Q: The target is a phage tail assembly protein from Rhodobacterales.

Target sequence: MDFPVEITLKRPITVDEETFTKLVFDEPDFGTNIAVEEAEKPAEQSVLLLAGMAGVDRAVILKIKNQDYLQVEERVLGPYQAHMKAQMKSRAGKSSGNGAKAKS

Starting nanobody sequence: EVQLVESGGGLVQPGGSLTLSCAASGFTISDLTSAWYRQAPGKKRELVAGITSRGRTKYMDSVKGRFTISRDNAKNSVYLQMNSLRAEDTAVYYCATGYPLFDTFPEEDFDLWGQGTLVTVSS

A model of the two together, with the target as the first chain:
């Protein structure tokens, strides 16, 4: 997955007199990952992940309209999950495959 | 050679307890999210409990307070302690691993599954 991912919003967002016409999602940092892990509700986890990736207040994420959110799901969340799955499978396979002839 | 093997199923009376075990081989189980699913006859497979790589747990409402998921990294295993068992808990229980982004734990986010262990709760 190549970061950053730029999403141009069909419906611009205004929060505290700042208008966003696009959101730029970068790789989540450690603090973002901690905040997501500590959140109890899945909806809050998704908002915290996206806010951290975009470097914006959670209020901005909460105002994304449905059609723009579909682009975020397709171009940010889906690919990010696939990327993390591939990294975890590679680490698991390498860890088990290098110690003996038990390669995967 | 990459596999999950469940054990600990059996026949138990209502109000009884069982501990299910899930042993991982070929990979380090703590690197992934683990979950227990169950499937009763004629029903869809459903999430019972999940545990993330950092140890955060999730339970379906009907088992909260009765079931506990845990992980033992030294034994490369995940467990489901089932207490106060009821007839509706009768099912084949499956262990699975994957990497869901959020605590919804959708079944499609799990790509490695065990063969299942049968739990029967009968009076």
């Amino acid at each position: 997955m190549d970061f950053p991912v730029e999403i141009t919003l069909k419906r611009p967002i205004t929060v505290d007199e700042e208008t966003f016409t696009k959101l730029v999602f970068d790789e989540p940092d450690f603090g973002t990952n901690i905040a997501v892990e500590e959140a109890e509700k899945p909806a809050e986890q998704s908002v915290l992940l996206l806010a951290g990736m975009a470097g914006v207040d959670r209020a901005v994420i909460l105002k994304i309209k449905n059609q723009d959110y579909l682009q975020v799901e397709e171009r940010v969340l889906g690919p990010y999950q696939a990327h993390m799955k591939a990294q975890m499978k590679s680490r698991a396979g390498k860890s088990s495959g290098n110690g003996a002839k038990a390669k995967s | 050679e990459v596999q999950l093997v469940e054990s600990g199923g059996g026949l138990v009376q209502p109000g009884g307890s069982l501990t299910l075990s899930c042993a991982a081989s070929g990979f380090t189980i703590s690197d992934l999210t683990s979950a227990w699913y169950r499937q009763a006859p004629g029903k869809k497979r459903e999430l019972v409990a999940g545990i993330t790589s950092r140890g955060r747990t999730k339970y379906m409402d009907s088992v909260k307070g009765r079931f506990t998921i845990s992980r033992d990294n030294a034994k490369n295993s995940v467990y489901l302690q089932m207490n106060s068992l009821r007839a509706e808990d009768t099912a084949v229980y499956y262990c699975a691993t994957g990497y869901p982004l959020f605590d919804t734990f959708p079944e499609e986010d799990f790509d490695l599954w065990g063969q299942g262990t049968l739990v029967t709760v009968s009076s």

Every structure and effect on binding here comes from a computational prediction, not a measurement.

How would you describe the impact of the binder edits Y99Q+D109E on binding?

A: Strongly negative, by prediction. In the starting design, our first reference, CDR3 residue Y99 lies against the target's helical M84, K85 and M88, while D109 hydrogen-bonds to target Q81 and K85. The variant cannot be placed reliably. Losing the ring or lengthening the acid could be responsible.

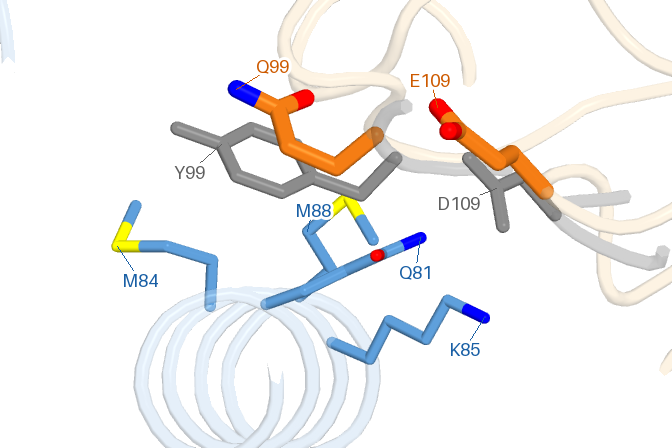
Y99Q+D109E by target Q81, M84, K85 and M88, with old side chains gray, new ones orange and target residues blue. Each close-up shows one of several predicted models, with close polar atoms joined by dashes; the text counts only contacts that most of the models share.

Q: Does D31N+L32H make the association less stable?

A: No, predicted stability is about the same, and the reference stays. In CDR1, D31 gives up a salt bridge to target R91, and L32 its contact with target M88, which N31 only grazes. Binder R56 moves its hydrogen bond from the backbone of target A39 to that of E38. The old CDR1 contacts seem dispensable.

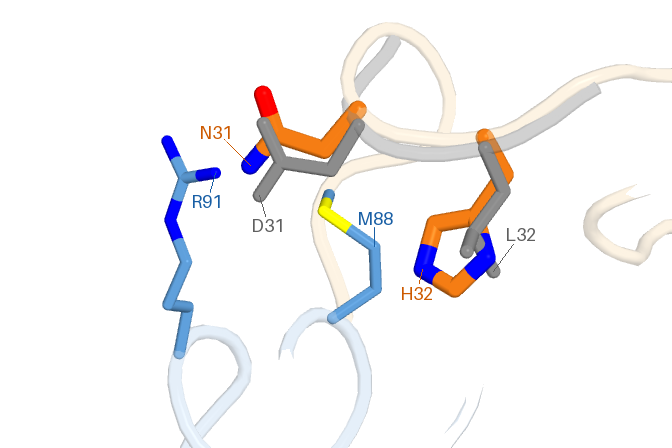
D31N+L32H beside target M88 and R91.

Q: True or false: relative to the reference, R54E+D109K would favor binding.

A: False; it is predicted to disfavor binding heavily, leaving no dependable pose. R54 in CDR2 rests against target E37, and D109 bonds to target K85. Each charge reversal would put like charges together, so either may hurt.

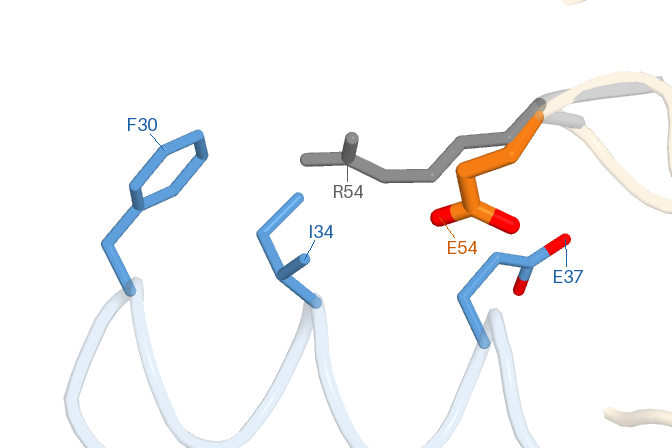
R54E, overlaid on the reference pose, with target F30, I34 and E37.

Q: What is the impact of L32Y+L101S?

A: Very negative, most likely, and the binding geometry becomes uncertain. Binder L101 normally nestles among target L77, Y80 and Q81, a largely hydrophobic patch that small, polar serine would cover poorly. Position 32 tolerated histidine, which points toward L101S without clearing the tyrosine.

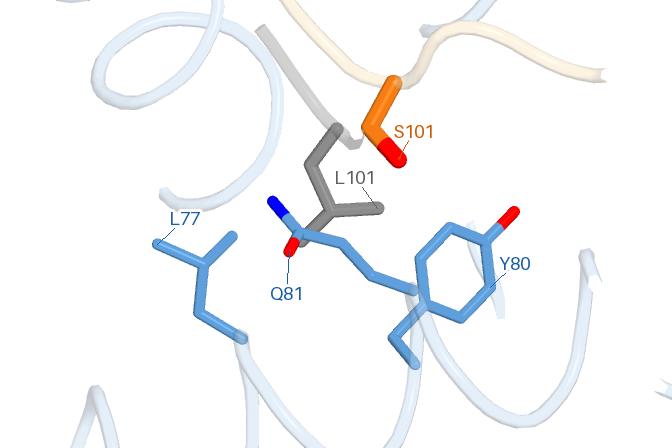
L101S facing target L77, Y80 and Q81.

Q: Does F102Y+D109L destabilize the association?

A: Yes, the modelled association becomes far less stable, with no trustworthy placement. F102 in CDR3 sits against target P42, Q45, S46 and L49, where an added hydroxyl may be hard to bury. Leucine at binder position 109 also cannot make aspartate's hydrogen bond to target Q81.

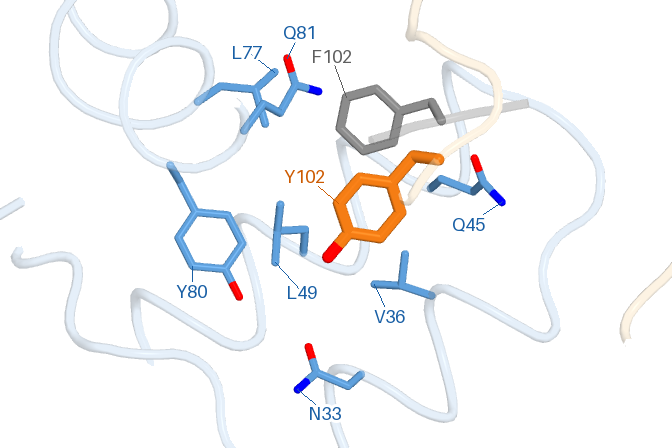
F102Y amid target residues including Q45, L49, L77 and Y80.

Q: True or false: R56E+F102L would favor binding.

A: False; expected binding is much weaker, and the pose is unresolved. R56 in CDR2 hydrogen-bonds to the backbone of target A39 and lies along E40, an acidic stretch that could repel glutamate. Leucine may also fill the space of binder F102 incompletely.

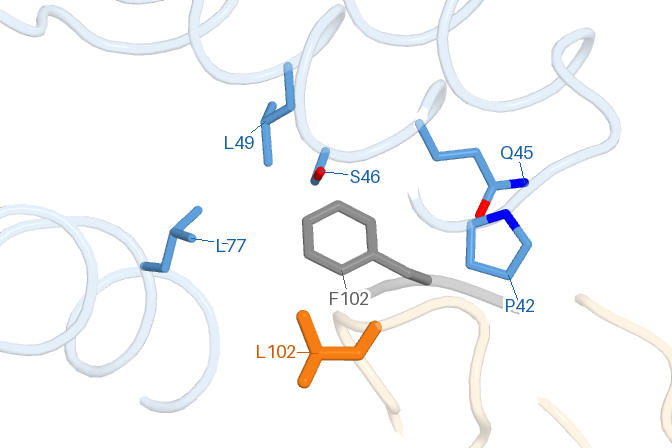
F102L, overlaid on the reference pose, with target P42, Q45, S46, L49 and L77.

Q: How does R56D+F102W affect binding?

A: Very negatively, the prediction says, and the new contacts cannot be trusted. Aspartate replaces arginine with a short, negative side chain near target E40, while tryptophan may be too bulky for the phenylalanine's site. Their effects cannot be separated.

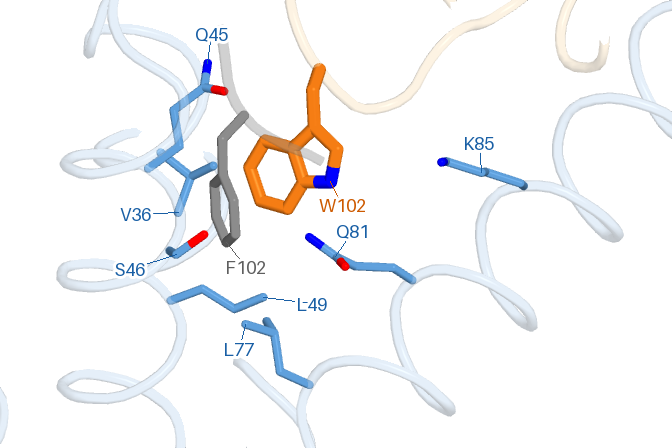
F102W among target residues including Q45, S46, L49 and L77.

Q: Is the association less stable with K58Y+F102G?

A: Yes, far less in the prediction, which settles on no clear arrangement. Binder K58 has no consistent target contact, so the likelier cause is glycine removing the ring that lay against target P42 and L49, perhaps loosening CDR3 too.

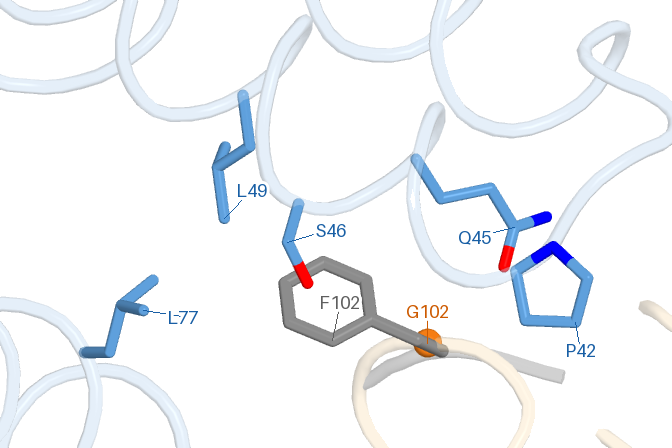
F102G with target P42, Q45, S46, L49 and L77.

Q: True or false: R56V+T104L would improve on the reference.

A: False; computed binding falls sharply, and the placement is unreliable. Valine lacks arginine's reach and its ability to donate a side-chain hydrogen bond to the backbone of target A39. Binder T104 touches target P42, where a larger leucine might crowd.

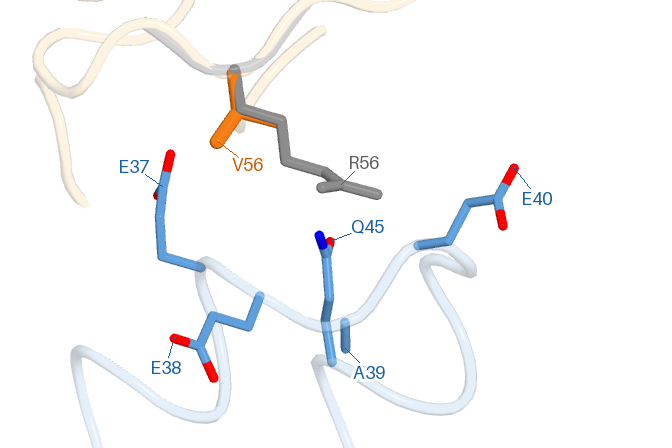
R56V, overlaid on the reference pose, with target E37 through E40 and Q45.

Q: What effect does F27Y+D109L have?

A: A large negative one, most likely, with no credible pose. F27 in CDR1 contacts target A92, and D109L again removes an acid that bonds to target Q81 near positively charged K85. Every D109 replacement so far accompanies a large loss, though always alongside another edit.

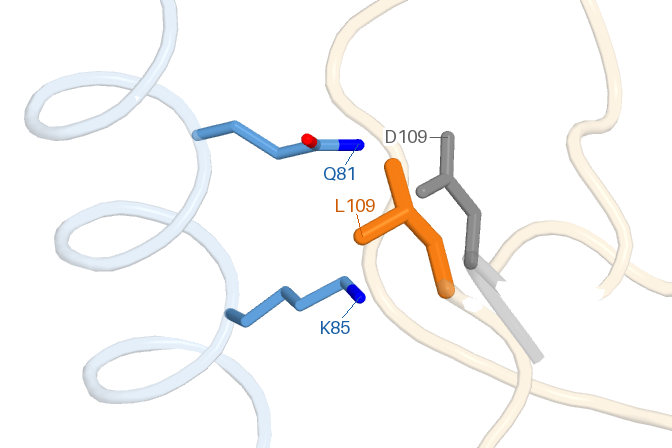
D109L, overlaid on the reference pose, with target Q81 and K85.

Q: Does P100S+D103W make the complex less stable?

A: Yes, it is predicted to be much less stable, and its geometry is unclear. Binder P100 only brushes target Q81, but D103 hydrogen-bonds to target Q45 through both backbone and side chain. Bulky tryptophan plausibly disrupts that close polar fit.

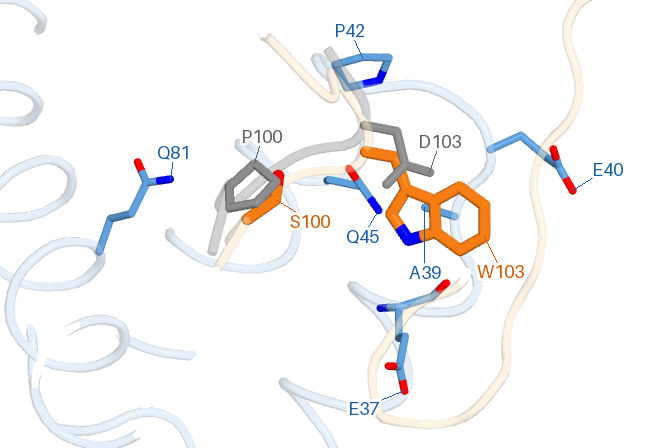
P100S+D103W with target residues including P42, Q45 and Q81.

Q: True or false: P100E+E108M would favor binding.

A: False; it is expected to disfavor binding. E100 still only skims target Q81, and M108 loses a faint contact with target K85. The pose shifts, and binder D111 gains a salt bridge to K85. However, binder R56 and D109 lose their hydrogen bonds to target A39 and Q81, and L101 leaves target L77, which may outweigh that gain.

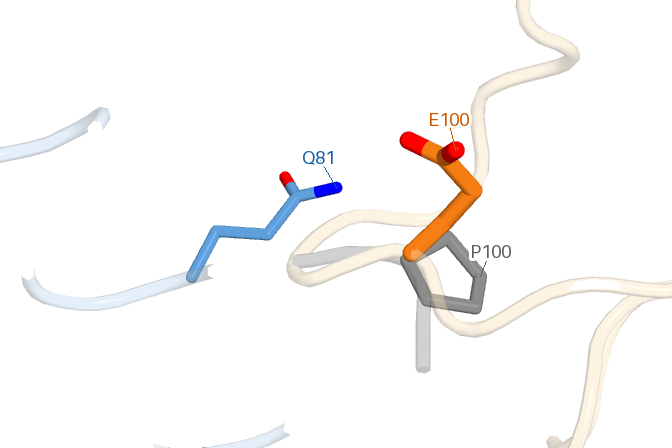
P100E next to target Q81.

Q: How would you describe the impact of R56K+L101I?

A: Negative, according to the prediction. K56 bonds to the backbone of target E37 and A39, while I101 trades target L77 for M84. Binder Y99 loses its backbone bond to target Q81, and F102 its contact with target P42. Isoleucine's different branching may unsettle its CDR3 neighbors.

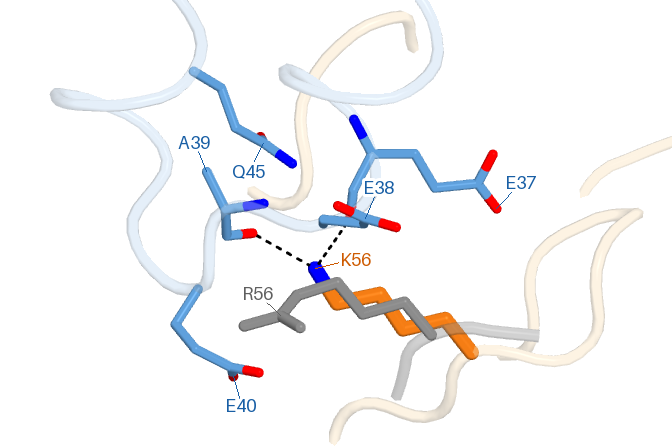
R56K alongside target E37 through E40 and Q45.

Q: Does D103I+D109E weaken the association?

A: Yes, modelled stability drops greatly, and no convincing pose emerges. Isoleucine cannot reproduce D103's side-chain hydrogen bond to target Q45. Glutamate keeps D109's charge but may be too long to meet target Q81 in the same way.

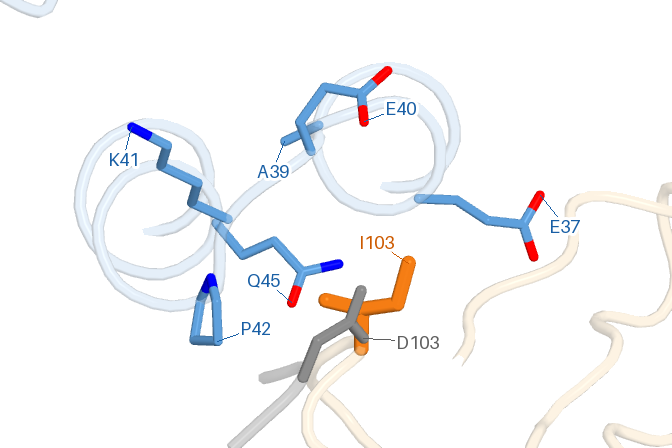
D103I near target residues including E40, P42 and Q45.

Q: True or false: P100H+P106L would favor binding.

A: True, by prediction, and this variant becomes the reference. H100, like the proline, only grazes target Q81, and position 106 still makes no lasting contact. Binder Y99, L101 and F102 gain packing with target Q81, L49 and L77 respectively, although D111 loses its salt bridge to target K89. Replacing one or both prolines may let CDR3 settle more closely.

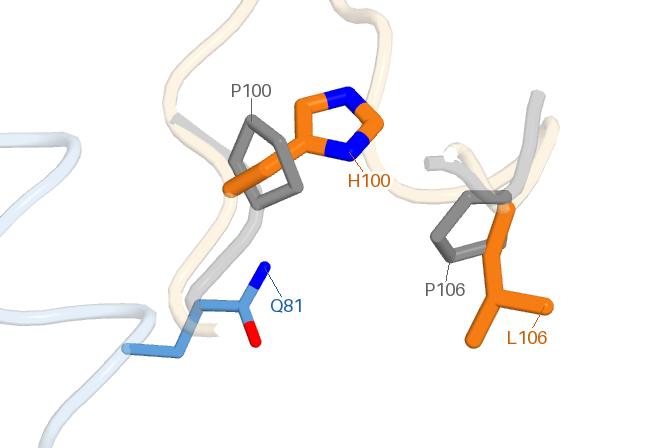
P100H+P106L with target Q81.

Q: What does G26N+Y99F do to binding?

A: Its predicted effect is negligible, so neither edit is kept. F99 still lies against target M84, K85 and M88, though the backbone bond and packing with Q81 go. N26 loses glycine's backbone bond to target S96, and binder F27 leaves target A92. Position 99 appears able to do without its hydroxyl.

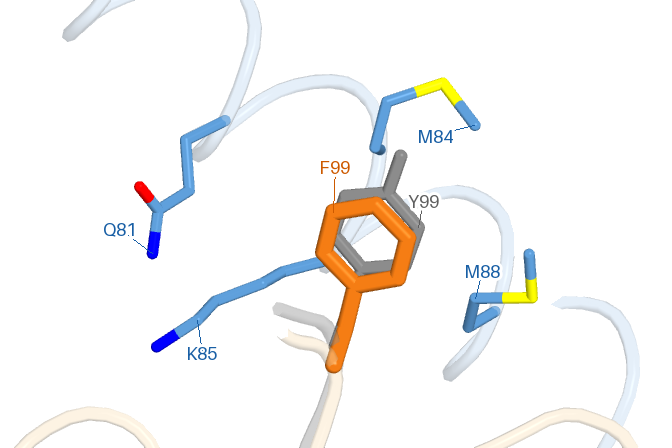
Y99F against target Q81, M84, K85 and M88.

Q: Does L101F+D103W make the association less stable?

A: Yes, far less stable as modelled, with no reliable placement. In the reference, L101 fits among target L49, L77, Y80 and Q81, and D103 bonds to target Q45. Both replacements add bulk, and D103W has already appeared in a large loss, so phenylalanine's share is unclear.

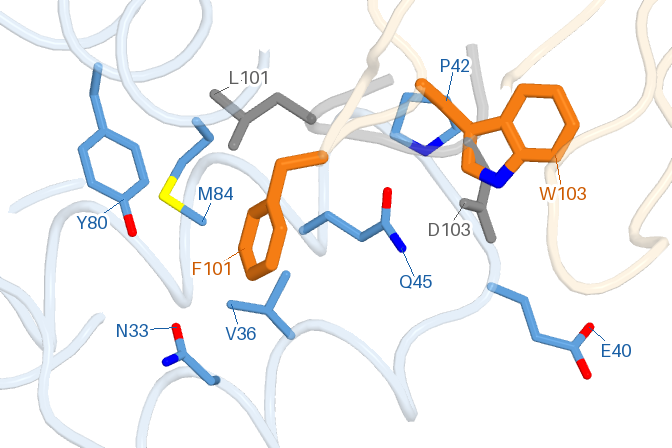
L101F+D103W with target residues including P42, Q45, Y80 and M84.

Q: True or false: F102S+T104V would favor binding.

A: False; predicted binding is far poorer, and the pose is undetermined. Serine is probably too small and polar to replace a ring spanning target P42, Q45, S46, L49 and L77. Valine roughly keeps threonine's shape beside target P42, making it the less likely culprit.

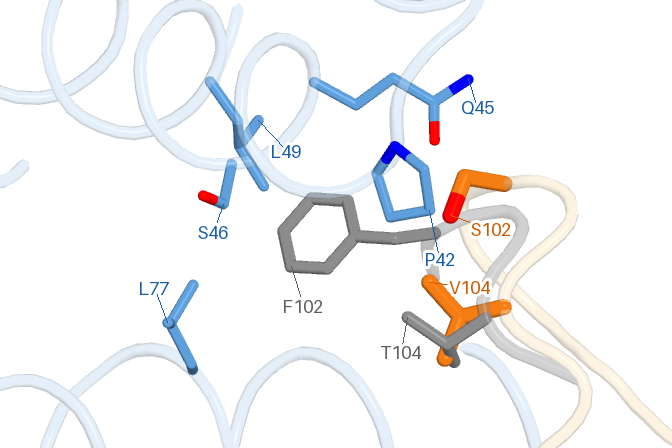
F102S+T104V, overlaid on the reference pose, with target P42, Q45, S46, L49 and L77.

Q: How would you describe the impact of I29L+H100G?

A: Positive, the prediction says, making this the new reference. Position 29 still has no steady contact, and G100 only brushes target Q81. The pose shifts: binder T28 gains a backbone-to-backbone hydrogen bond with target A92, and L101 exchanges target L49 for M84. Binder R54 loses a bond to the backbone of target E37, and Y99 its packing with target Q81. These mixed changes do not clearly explain the gain.

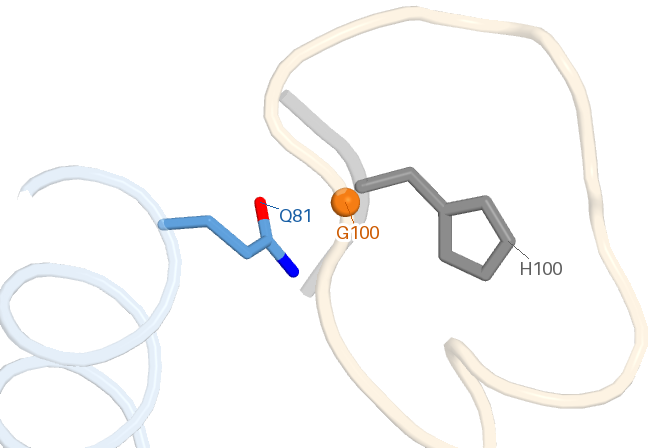
H100G beside target Q81.

Q: Which design is best overall?

A: The one carrying I29L+P100G+P106L relative to the start. It is predicted to bind far better than the starting design, with moderate confidence in its interface.

Final sequence: EVQLVESGGGLVQPGGSLTLSCAASGFTLSDLTSAWYRQAPGKKRELVAGITSRGRTKYMDSVKGRFTISRDNAKNSVYLQMNSLRAEDTAVYYCATGYGLFDTFLEEDFDLWGQGTLVTVSS

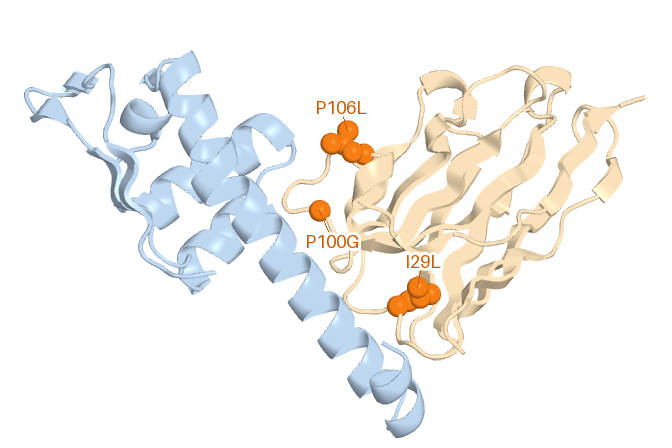
The final complex, with the target pale blue, the binder pale orange and side chains that differ from the start as orange spheres.

Q: What does this target want from a binder?

A: The predictions favor a CDR3 that lays hydrophobic side chains across the target's helices: an aromatic ring at 99 against target M84, K85 and M88, leucine at 101 against target Y80, Q81 and M84, and phenylalanine at 102 against target P42, Q45, S46 and L49.

Around that core, they favor binder D103 bonding to target Q45, a small T104 by target P42, and positive R54 and R56 facing the target's acidic E37 to E40 stretch. Binder T28 and L32 meet target A92, and D111 pairs with target K85. Keeping binder D109 looks prudent, although it is not among the final design's main contacts.

They disfavor variants that resize binder 101 or 102, put hydrophobic bulk at 103, or place acids at 54 or 56, though paired edits leave individual blame uncertain. The predicted gains come from loop positions with little direct contact, perhaps by changing how the core is presented. The replacement seems to matter even there, since variants with serine or glutamate at 100 fare worse.